# Shaping an antibody against the FKBP-type domain of trigger factor

Our target was the FKBP-type prolyl isomerase domain of trigger factor, a ribosome-associated chaperone of Escherichia coli. The site combined a hydrophobic, phenylalanine-rich patch with neighbouring strands and a rim of loops bearing many charged side chains.

Here is the target sequence: EDRVTIDFTGSVDGEEFEGGKASDFVLAMGQGRMIPGFEDGIKGHKAGEEFTIDVTFPEEYHAENLKGKAAKFAINLKKVEERELP

We began with this antibody Fv: VH: QVQLQQSGPRLVRPSQTLSLTCAISGDSITNRFAAWSWIRQSPSRGLEWLGRTYYGSRWYNEYAVSVKSRITVNPDTSRNQFTLQLNSVTPEDTALYYCARDLPLLGFTYLDYWGQGTLVTVSS VL: QSALTQPASVSGSPGQSITISCTGTSSDIGKYDYVTWYQQHPDKAPKVLLYYVPNRASGVSSRFSGSKSGNTASLTISGLQAEDQADYHCSSNINNRGDVFGGGTKLTVL

All the complexes were predicted, and every effect on binding was judged from those models rather than measured. I'll mark heavy- and light-chain residues with H: and L:, leaving target residues unprefixed. Numbering is sequential along each chain and follows no antibody scheme.

At the outset, H:Leu106 in CDR-H3 lay against Phe8, Met34, Ile35, Phe38 and Phe73. CDR-H1 met the acidic loop around Asp13, CDR-H2 met Glu64 and Asn65, and the light chain covered Phe25, Val26 and Arg33. Each variant was made from the best design so far, which I'll call the working design.

## Variant 1

With H:G56Q/H:L105Q/L:K31Q/L:Y52M, predicted binding was essentially unchanged. H:Gln56 reached Asn65 and Lys69, while H:Gln105 kept leucine's contact with Phe8, added Gly19 and hydrogen-bonded to the Lys21 backbone. L:Met52 covered Phe25 and Met34 as tyrosine had, and L:Gln31 lost a faint contact with Arg33.

Elsewhere, H:Arg32 lost its bond to Asn65 and H:Phe33 its packing on Leu66, so gains and losses may have cancelled. We kept the starting design.

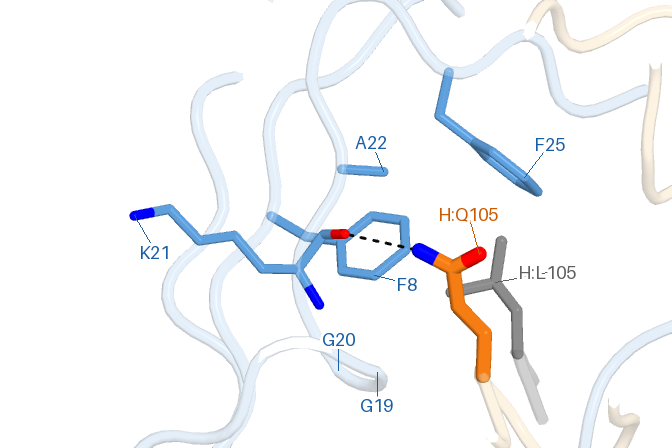
H:L105Q near Phe8, Gly19 and Lys21, with the old side chain in gray, the new one in orange and target residues in blue. Here and below, any dashes link polar atoms that lie close in one sampled model; the discussion ignores those that don't recur across predictions.

## Variant 2

H:D102E/H:P104I/H:L105M, all in CDR-H3, sent computed binding sharply up. H:Pro104 had only grazed Gly19, whereas isoleucine packed against Ala63. H:Met105 traded leucine's Phe8 contact for Gly19, and its backbone hydrogen-bonded to Tyr61. Neither acid at H:102 made a lasting contact.

Proline restricts the backbone, so replacing it may have let the loop settle against the target, although we cannot credit any single mutation. This became the working design.

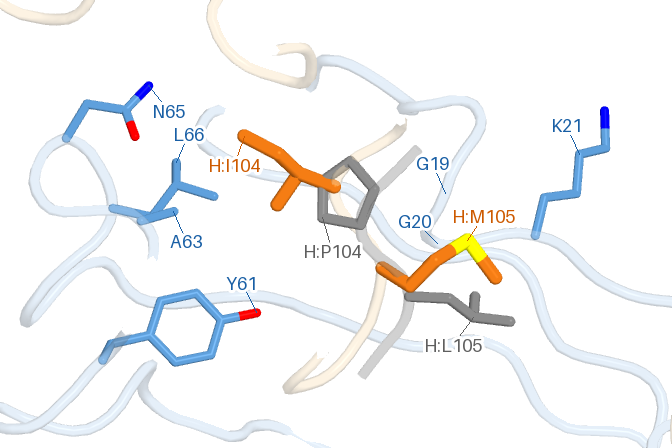
H:L105M and H:P104I with Gly19, Tyr61, Ala63 and Leu66.

## Variant 3

L:Y32N/L:N93D ranked slightly worse and was not kept. L:Asn32 brushed Arg33 just as tyrosine had, and L:Asp93 came marginally within reach of His62. Hydrogen bonds appeared elsewhere, including one from the H:Gly107 backbone to His62, so the contacts did not explain the small decline.

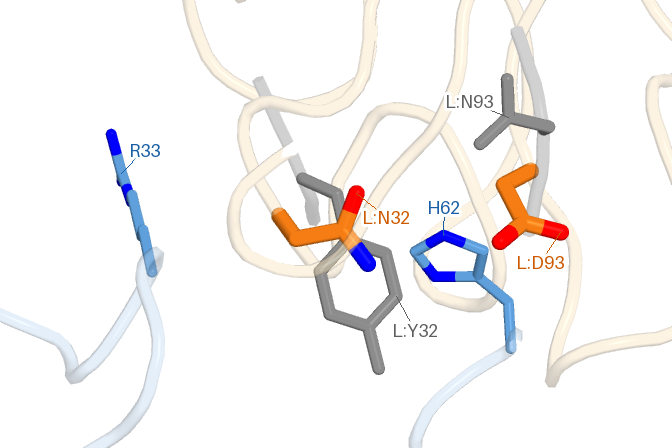
L:Y32N and L:N93D beside Arg33 and His62.

## Variant 4

Predicted affinity held about level with H:A34V/L:Y32N. Neither alanine nor valine at H:34 engaged the target, and L:32 stayed at the fringe of Arg33. H:Leu106 picked up Phe57, and L:Asn96 bonded to the backbones of Tyr61 and His62, but these additions did not displace the working design.

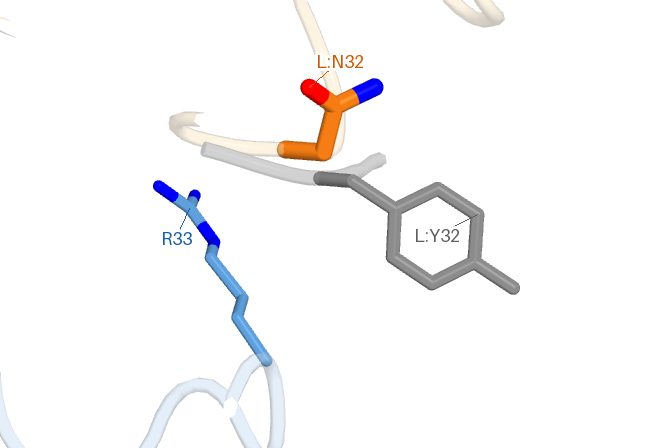
L:Y32N next to Arg33.

## Variant 5

H:I104F/H:G107S/L:K31R/L:Y32N ranked about the same, so the working design stood. The larger H:Phe104 covered His62 as well as Ala63. H:Ser107 exchanged glycine's bond to Tyr61 for one to the Arg33 backbone and packed against Met34.

L:Asn32 and L:Arg31 both engaged Arg33 more closely than their predecessors. Notice, though, that the arginine brought like charges together, which may have offset its new backbone hydrogen bond.

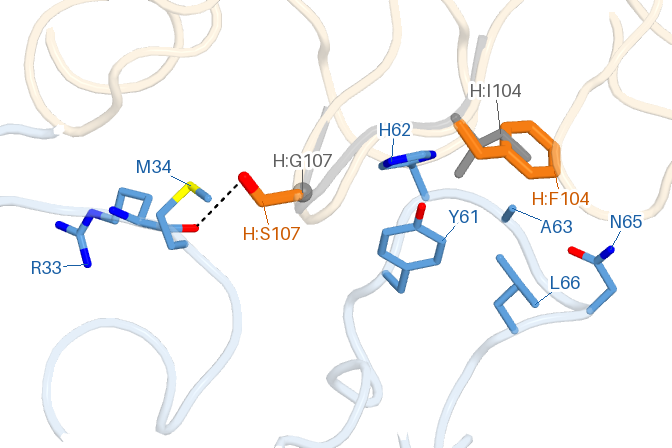
H:I104F and H:G107S among Arg33, Met34, Tyr61, His62 and Ala63.

## Variant 6

H:R58K/L:N93D/L:N95G made no appreciable difference to computed binding and was set aside. L:Asp93 formed a hydrogen bond to His62 that asparagine had not made. L:95 still only skimmed that histidine, and H:58 remained out of contact. An exposed hydrogen bond competes with water, which may be why this one brought no evident gain.

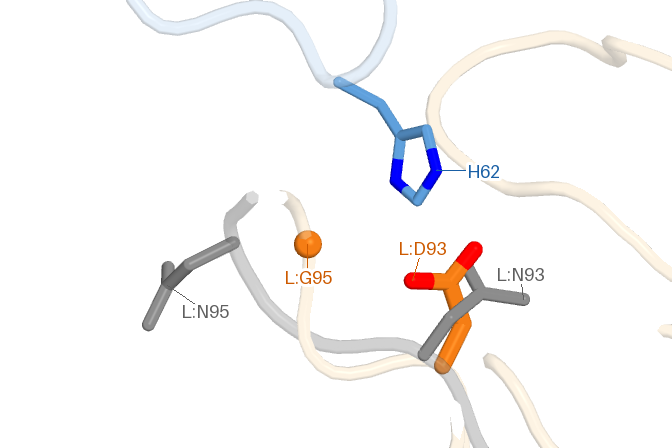
L:N95G and L:N93D around His62.

## Variant 7

Predicted binding was reduced by H:I29V/H:I104P/L:N96S. Restoring proline removed the packing on Ala63, and neighbouring H:Met105 lost its backbone bond to Tyr61. L:Ser96 replaced packing on His62 with bonds to the Tyr61 and His62 backbones, while H:29 made no steady contact either way.

That fitted the idea that proline held CDR-H3 in a less suitable shape, without isolating it. We stayed with variant 2.

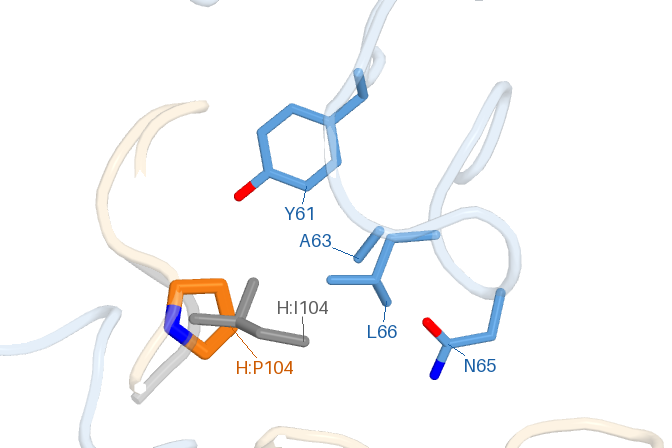
H:I104P with Tyr61, Ala63, Asn65 and Leu66.

## Variant 8

H:G56N/L:D33Q ranked far worse and was dropped. Beforehand, L:Asp33 had formed a salt bridge with Arg33, and H:Gly56 had lightly touched Asn65. Afterwards, the antibody could not be placed reliably, so we had no new contacts to interpret. Losing the negative charge was a plausible cause, but the glycine replacement could also have contributed.

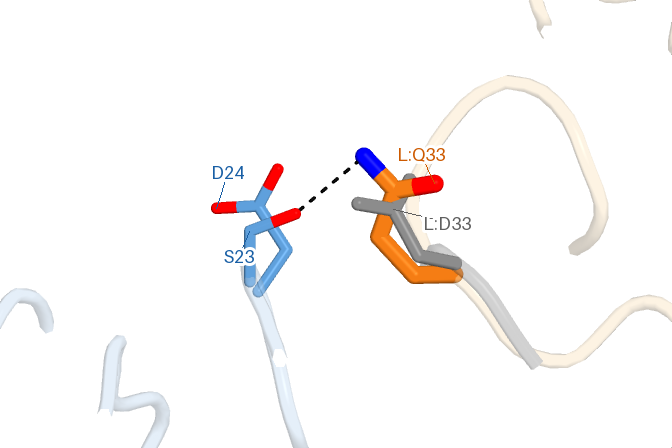
L:D33Q near Ser23 and Asp24, with the old binder laid onto the new pose.

## Variant 9

With H:A35I/L:Y32N, predicted affinity hardly moved. H:Ile35 just reached Ala63, which alanine had not, and L:Asn32 rested against Arg33 where tyrosine had only grazed it. H:Ile104 also gained Leu66. The extra packing apparently counted for little, and variant 2 remained the working design.

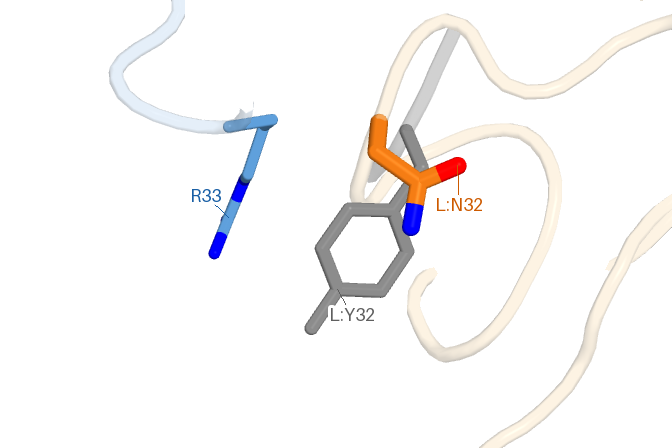
L:Y32N alongside Arg33.

## Variant 10

Computed binding went down with H:F33Y/H:Y54F/H:Y55A/H:I104H, and the antibody adopted a different pose. H:Phe33 had nestled among Val12, Glu15, Phe17 and Leu66; tyrosine lay against Pro58 and Tyr61 instead. H:54 left Ala63, Glu64 and Asn65 for Arg33, and H:55 lost its backbone bond to Asn65. H:His104 gave up Ala63 for Arg33 and His62.

The original aromatics probably helped set the orientation, though so broad a rearrangement concealed individual effects. None of these mutations was kept.

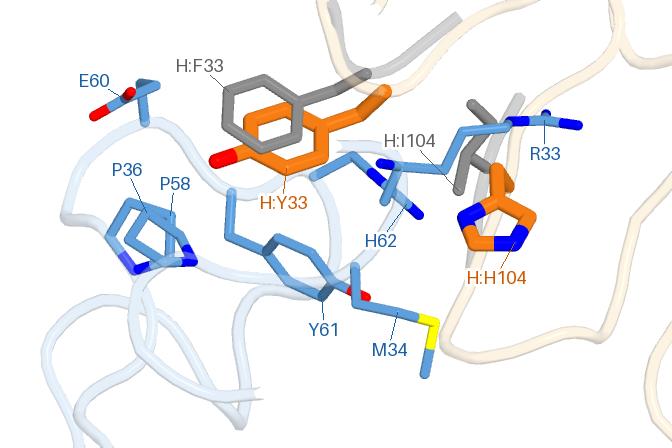
H:F33Y and H:I104H with Arg33, Pro58, Tyr61 and His62, the old binder overlaid on the new pose.

## Variant 11

H:A34V/H:A35I/L:N95G/L:N96S slightly improved predicted binding. Neither enlarged heavy-chain residue made steady contact with the target. L:Gly95 remained at the edge of His62, and L:Ser96 touched that ring less than asparagine had.

The new packing was elsewhere, between H:Ile104 and Leu66. Perhaps the bulkier CDR-H1 residues supported CDR-H3 indirectly, but the same contact had appeared in variant 9 without benefit. All four mutations entered the working design.

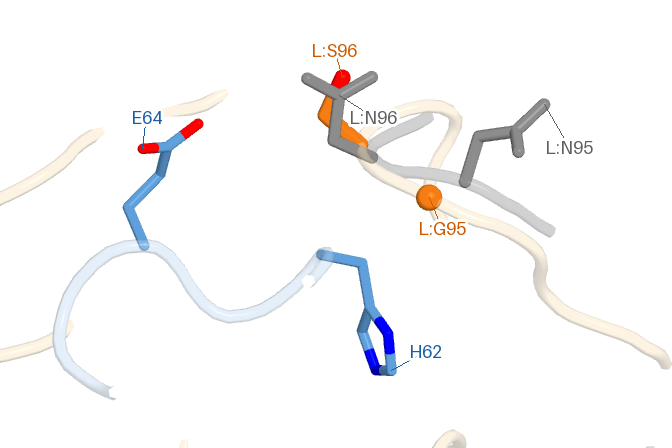
L:N96S and L:N95G beside His62 and Glu64.

## Variant 12

L:Y32N/L:N93D/L:I94L ranked level with the new working design and was not adopted. L:Asn32 made fuller contact with Arg33, L:93 still skimmed His62, and L:94 stayed off the target. Hydrogen bonds were reshuffled: H:Tyr54 replaced H:Arg52 at the His62 backbone, L:Lys31 gained Arg33, and H:Arg32 lost Val12. It looked like an even trade.

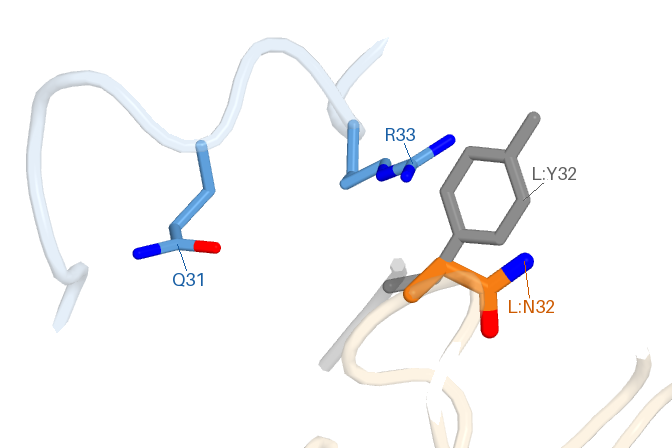
L:Y32N with Gln31 and Arg33.

## Variant 13

Predicted affinity decreased steeply with H:Y60H/H:L103K/L:D33V/L:P54D. H:Leu103 had packed against Glu18 and Gly19, and L:Pro54 against Val26; their replacements formed salt bridges with Glu18 and Arg3, respectively. H:His60 kept Glu64 but lost Asn65, and L:Val33 lost aspartate's slight contact with Ala28.

The pose shifted, and H:Arg32 lost its bonds to Val12, Asp13 and Asn65. The new charge pairs seemingly could not repay the disruption, and we retained variant 11.

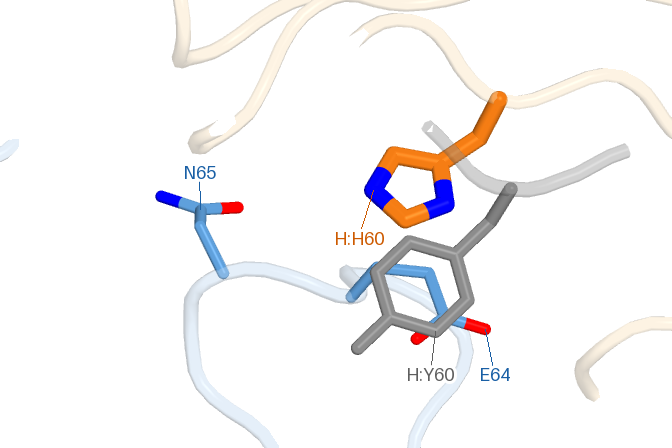
H:Y60H next to Glu64 and Asn65.

## Variant 14

H:F33V/H:Y55S/H:L103H/L:S96E greatly reduced predicted binding and was discarded. No dependable pose emerged, so I can only tell you what was disturbed. H:Phe33 had packed between Phe17, Leu66 and their neighbours, H:Leu103 had covered Glu18 and Gly19, the H:Tyr55 backbone had bonded to Asn65, and L:Ser96 had grazed His62.

Valine is much smaller than phenylalanine, and histidine more polar than leucine, making lost hydrophobic packing a reasonable guess.

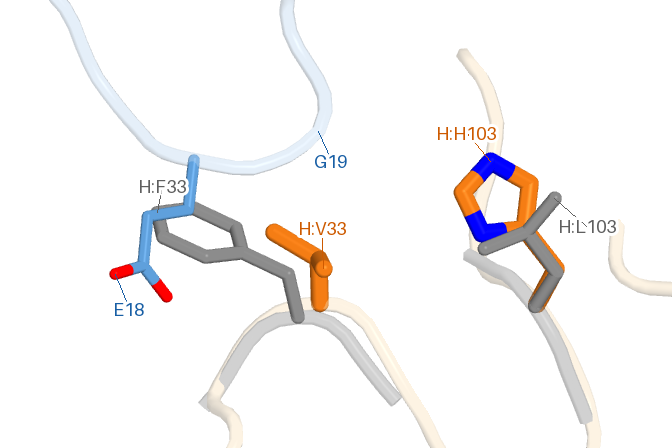
H:F33V and H:L103H near Glu18 and Gly19, with the old binder superimposed on the new pose.

## Variant 15

With H:R52Y/L:D33T, computed binding went far down, and the working design stood. H:Arg52 had hydrogen-bonded to the His62 backbone; tyrosine bonded to Arg33 in a different pose. L:Thr33 made no stable contact.

Once again, a large loss accompanied replacement of L:Asp33. Yet in this working design the aspartate only brushed Ala28, so a broken salt bridge could not be the whole explanation.

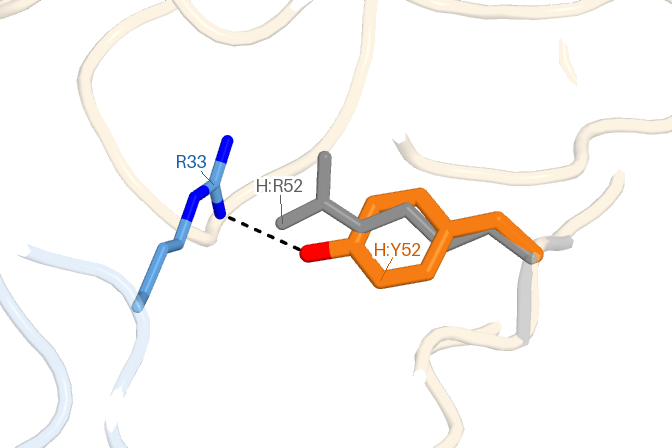
H:R52Y beside Arg33, with the old binder placed onto the new pose.

## Variant 16

H:F33Y/H:E102D/H:I104P/H:M105I ranked worse and was left behind. H:Tyr33 retained Val12 and Phe17 but lost Glu15 and Leu66, while adjacent H:Arg32 lost its salt bridges. H:Pro104 touched Ala63 in place of Leu66, and H:Ile105 gained Phe8 but lacked the backbone bond to Tyr61. H:102 still had no target partner.

The added hydroxyl may have unsettled CDR-H1, and proline beside a beta-branched residue may have constrained CDR-H3.

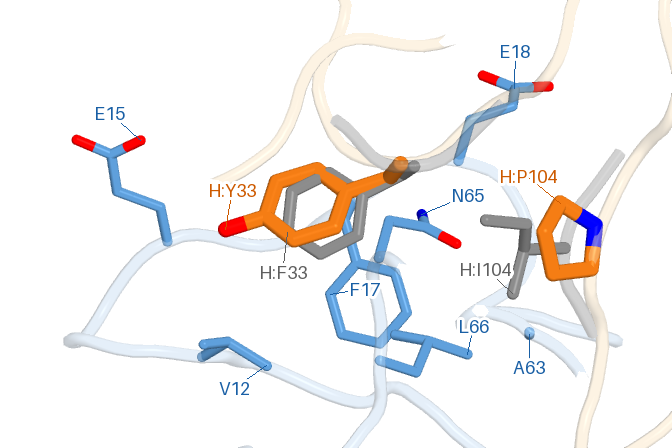
H:F33Y and H:I104P among Val12, Glu15, Phe17, Ala63 and Leu66.

## Variant 17

L:Y32N/L:N93D increased predicted affinity slightly, and both mutations joined the working design. The smaller L:Asn32 packed against Arg33, which tyrosine had merely brushed. L:Asp93 stayed marginal to His62, and H:Arg52 lost its bond to that residue's backbone.

You'll remember that this same pair ranked slightly worse in variant 3, before the mutations of variant 11. Its effect may have depended on those neighbours, though differences so small deserve caution.

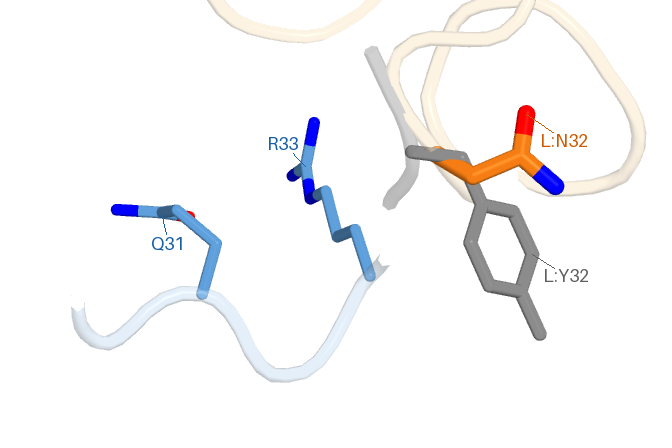
L:Y32N near Gln31 and Arg33.

## Variant 18

Computed binding fell heavily with H:Y55S/H:G56A/H:L106S. H:Leu106 had contacted Phe8, Met34, Phe38 and Phe73, whereas serine reached only Phe73. H:Ser55 lost the backbone bond to Asn65, and although H:Ala56 packed against that residue, H:Tyr54 and H:Tyr60 no longer did.

A small polar side chain in the hydrophobic patch was a likely cause, with the CDR-H2 changes possibly adding to it. The mutations were not kept.

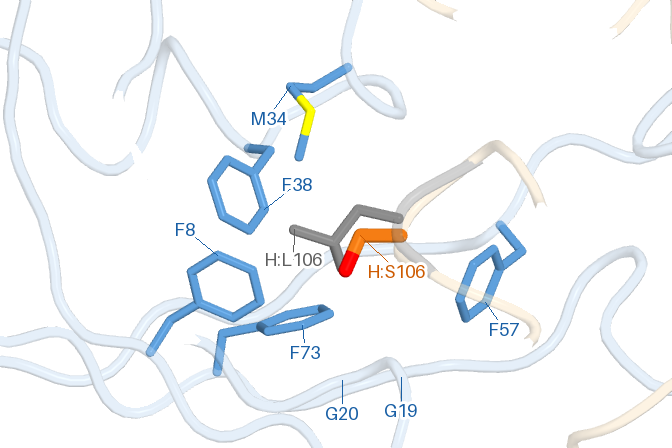
H:L106S with Phe8, Met34, Phe38 and Phe73.

## The final design and what the predictions favored

Variant 17 was the best overall. It carried H:A34V/H:A35I/H:D102E/H:P104I/H:L105M and L:Y32N/L:N93D/L:N95G/L:N96S, and it ranked far better than the start, with moderate confidence in its predicted interface.

Here is its sequence: VH: QVQLQQSGPRLVRPSQTLSLTCAISGDSITNRFVIWSWIRQSPSRGLEWLGRTYYGSRWYNEYAVSVKSRITVNPDTSRNQFTLQLNSVTPEDTALYYCARELIMLGFTYLDYWGQGTLVTVSS VL: QSALTQPASVSGSPGQSITISCTGTSSDIGKNDYVTWYQQHPDKAPKVLLYYVPNRASGVSSRFSGSKSGNTASLTISGLQAEDQADYHCSSDIGSRGDVFGGGTKLTVL

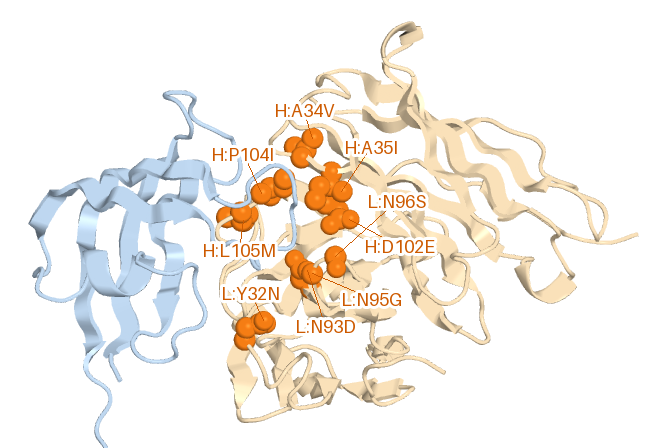
The whole final complex, with the target in pale blue, the binder in pale orange and side chains that differ from the start as orange spheres.

So what did this target want? Because mutations came in groups, the preferences at single positions remain inferences. At the centre, the predictions favored a hydrophobic CDR-H3, with H:Leu106 in the phenylalanine-rich patch, H:Leu103 over Glu18 and Gly19, and H:Ile104 against Leu66. The backbones of H:Met105 and H:Gly107 bonded to Tyr61, and the only large gain came from changing this loop.

Around the rim, they favored a positive H:Arg32 facing Asp13 and Glu15, a plain phenyl ring at H:33, and tyrosines at H:54 and H:60 along Glu64 and Asn65. The light chain contributed L:Tyr51 and L:Tyr52 over Phe25, L:Pro54 and L:Asn55 at Val26, and an acidic L:Asp33 near Arg33.

The predictions disfavored combinations that put proline at H:104, placed polar residues at H:103 or H:106, or replaced H:Phe33, H:Tyr55 or L:Asp33. Extra hydrogen bonds and salt bridges at the edges seldom helped, and the designs that ranked best preserved both the hydrophobic packing and the pose.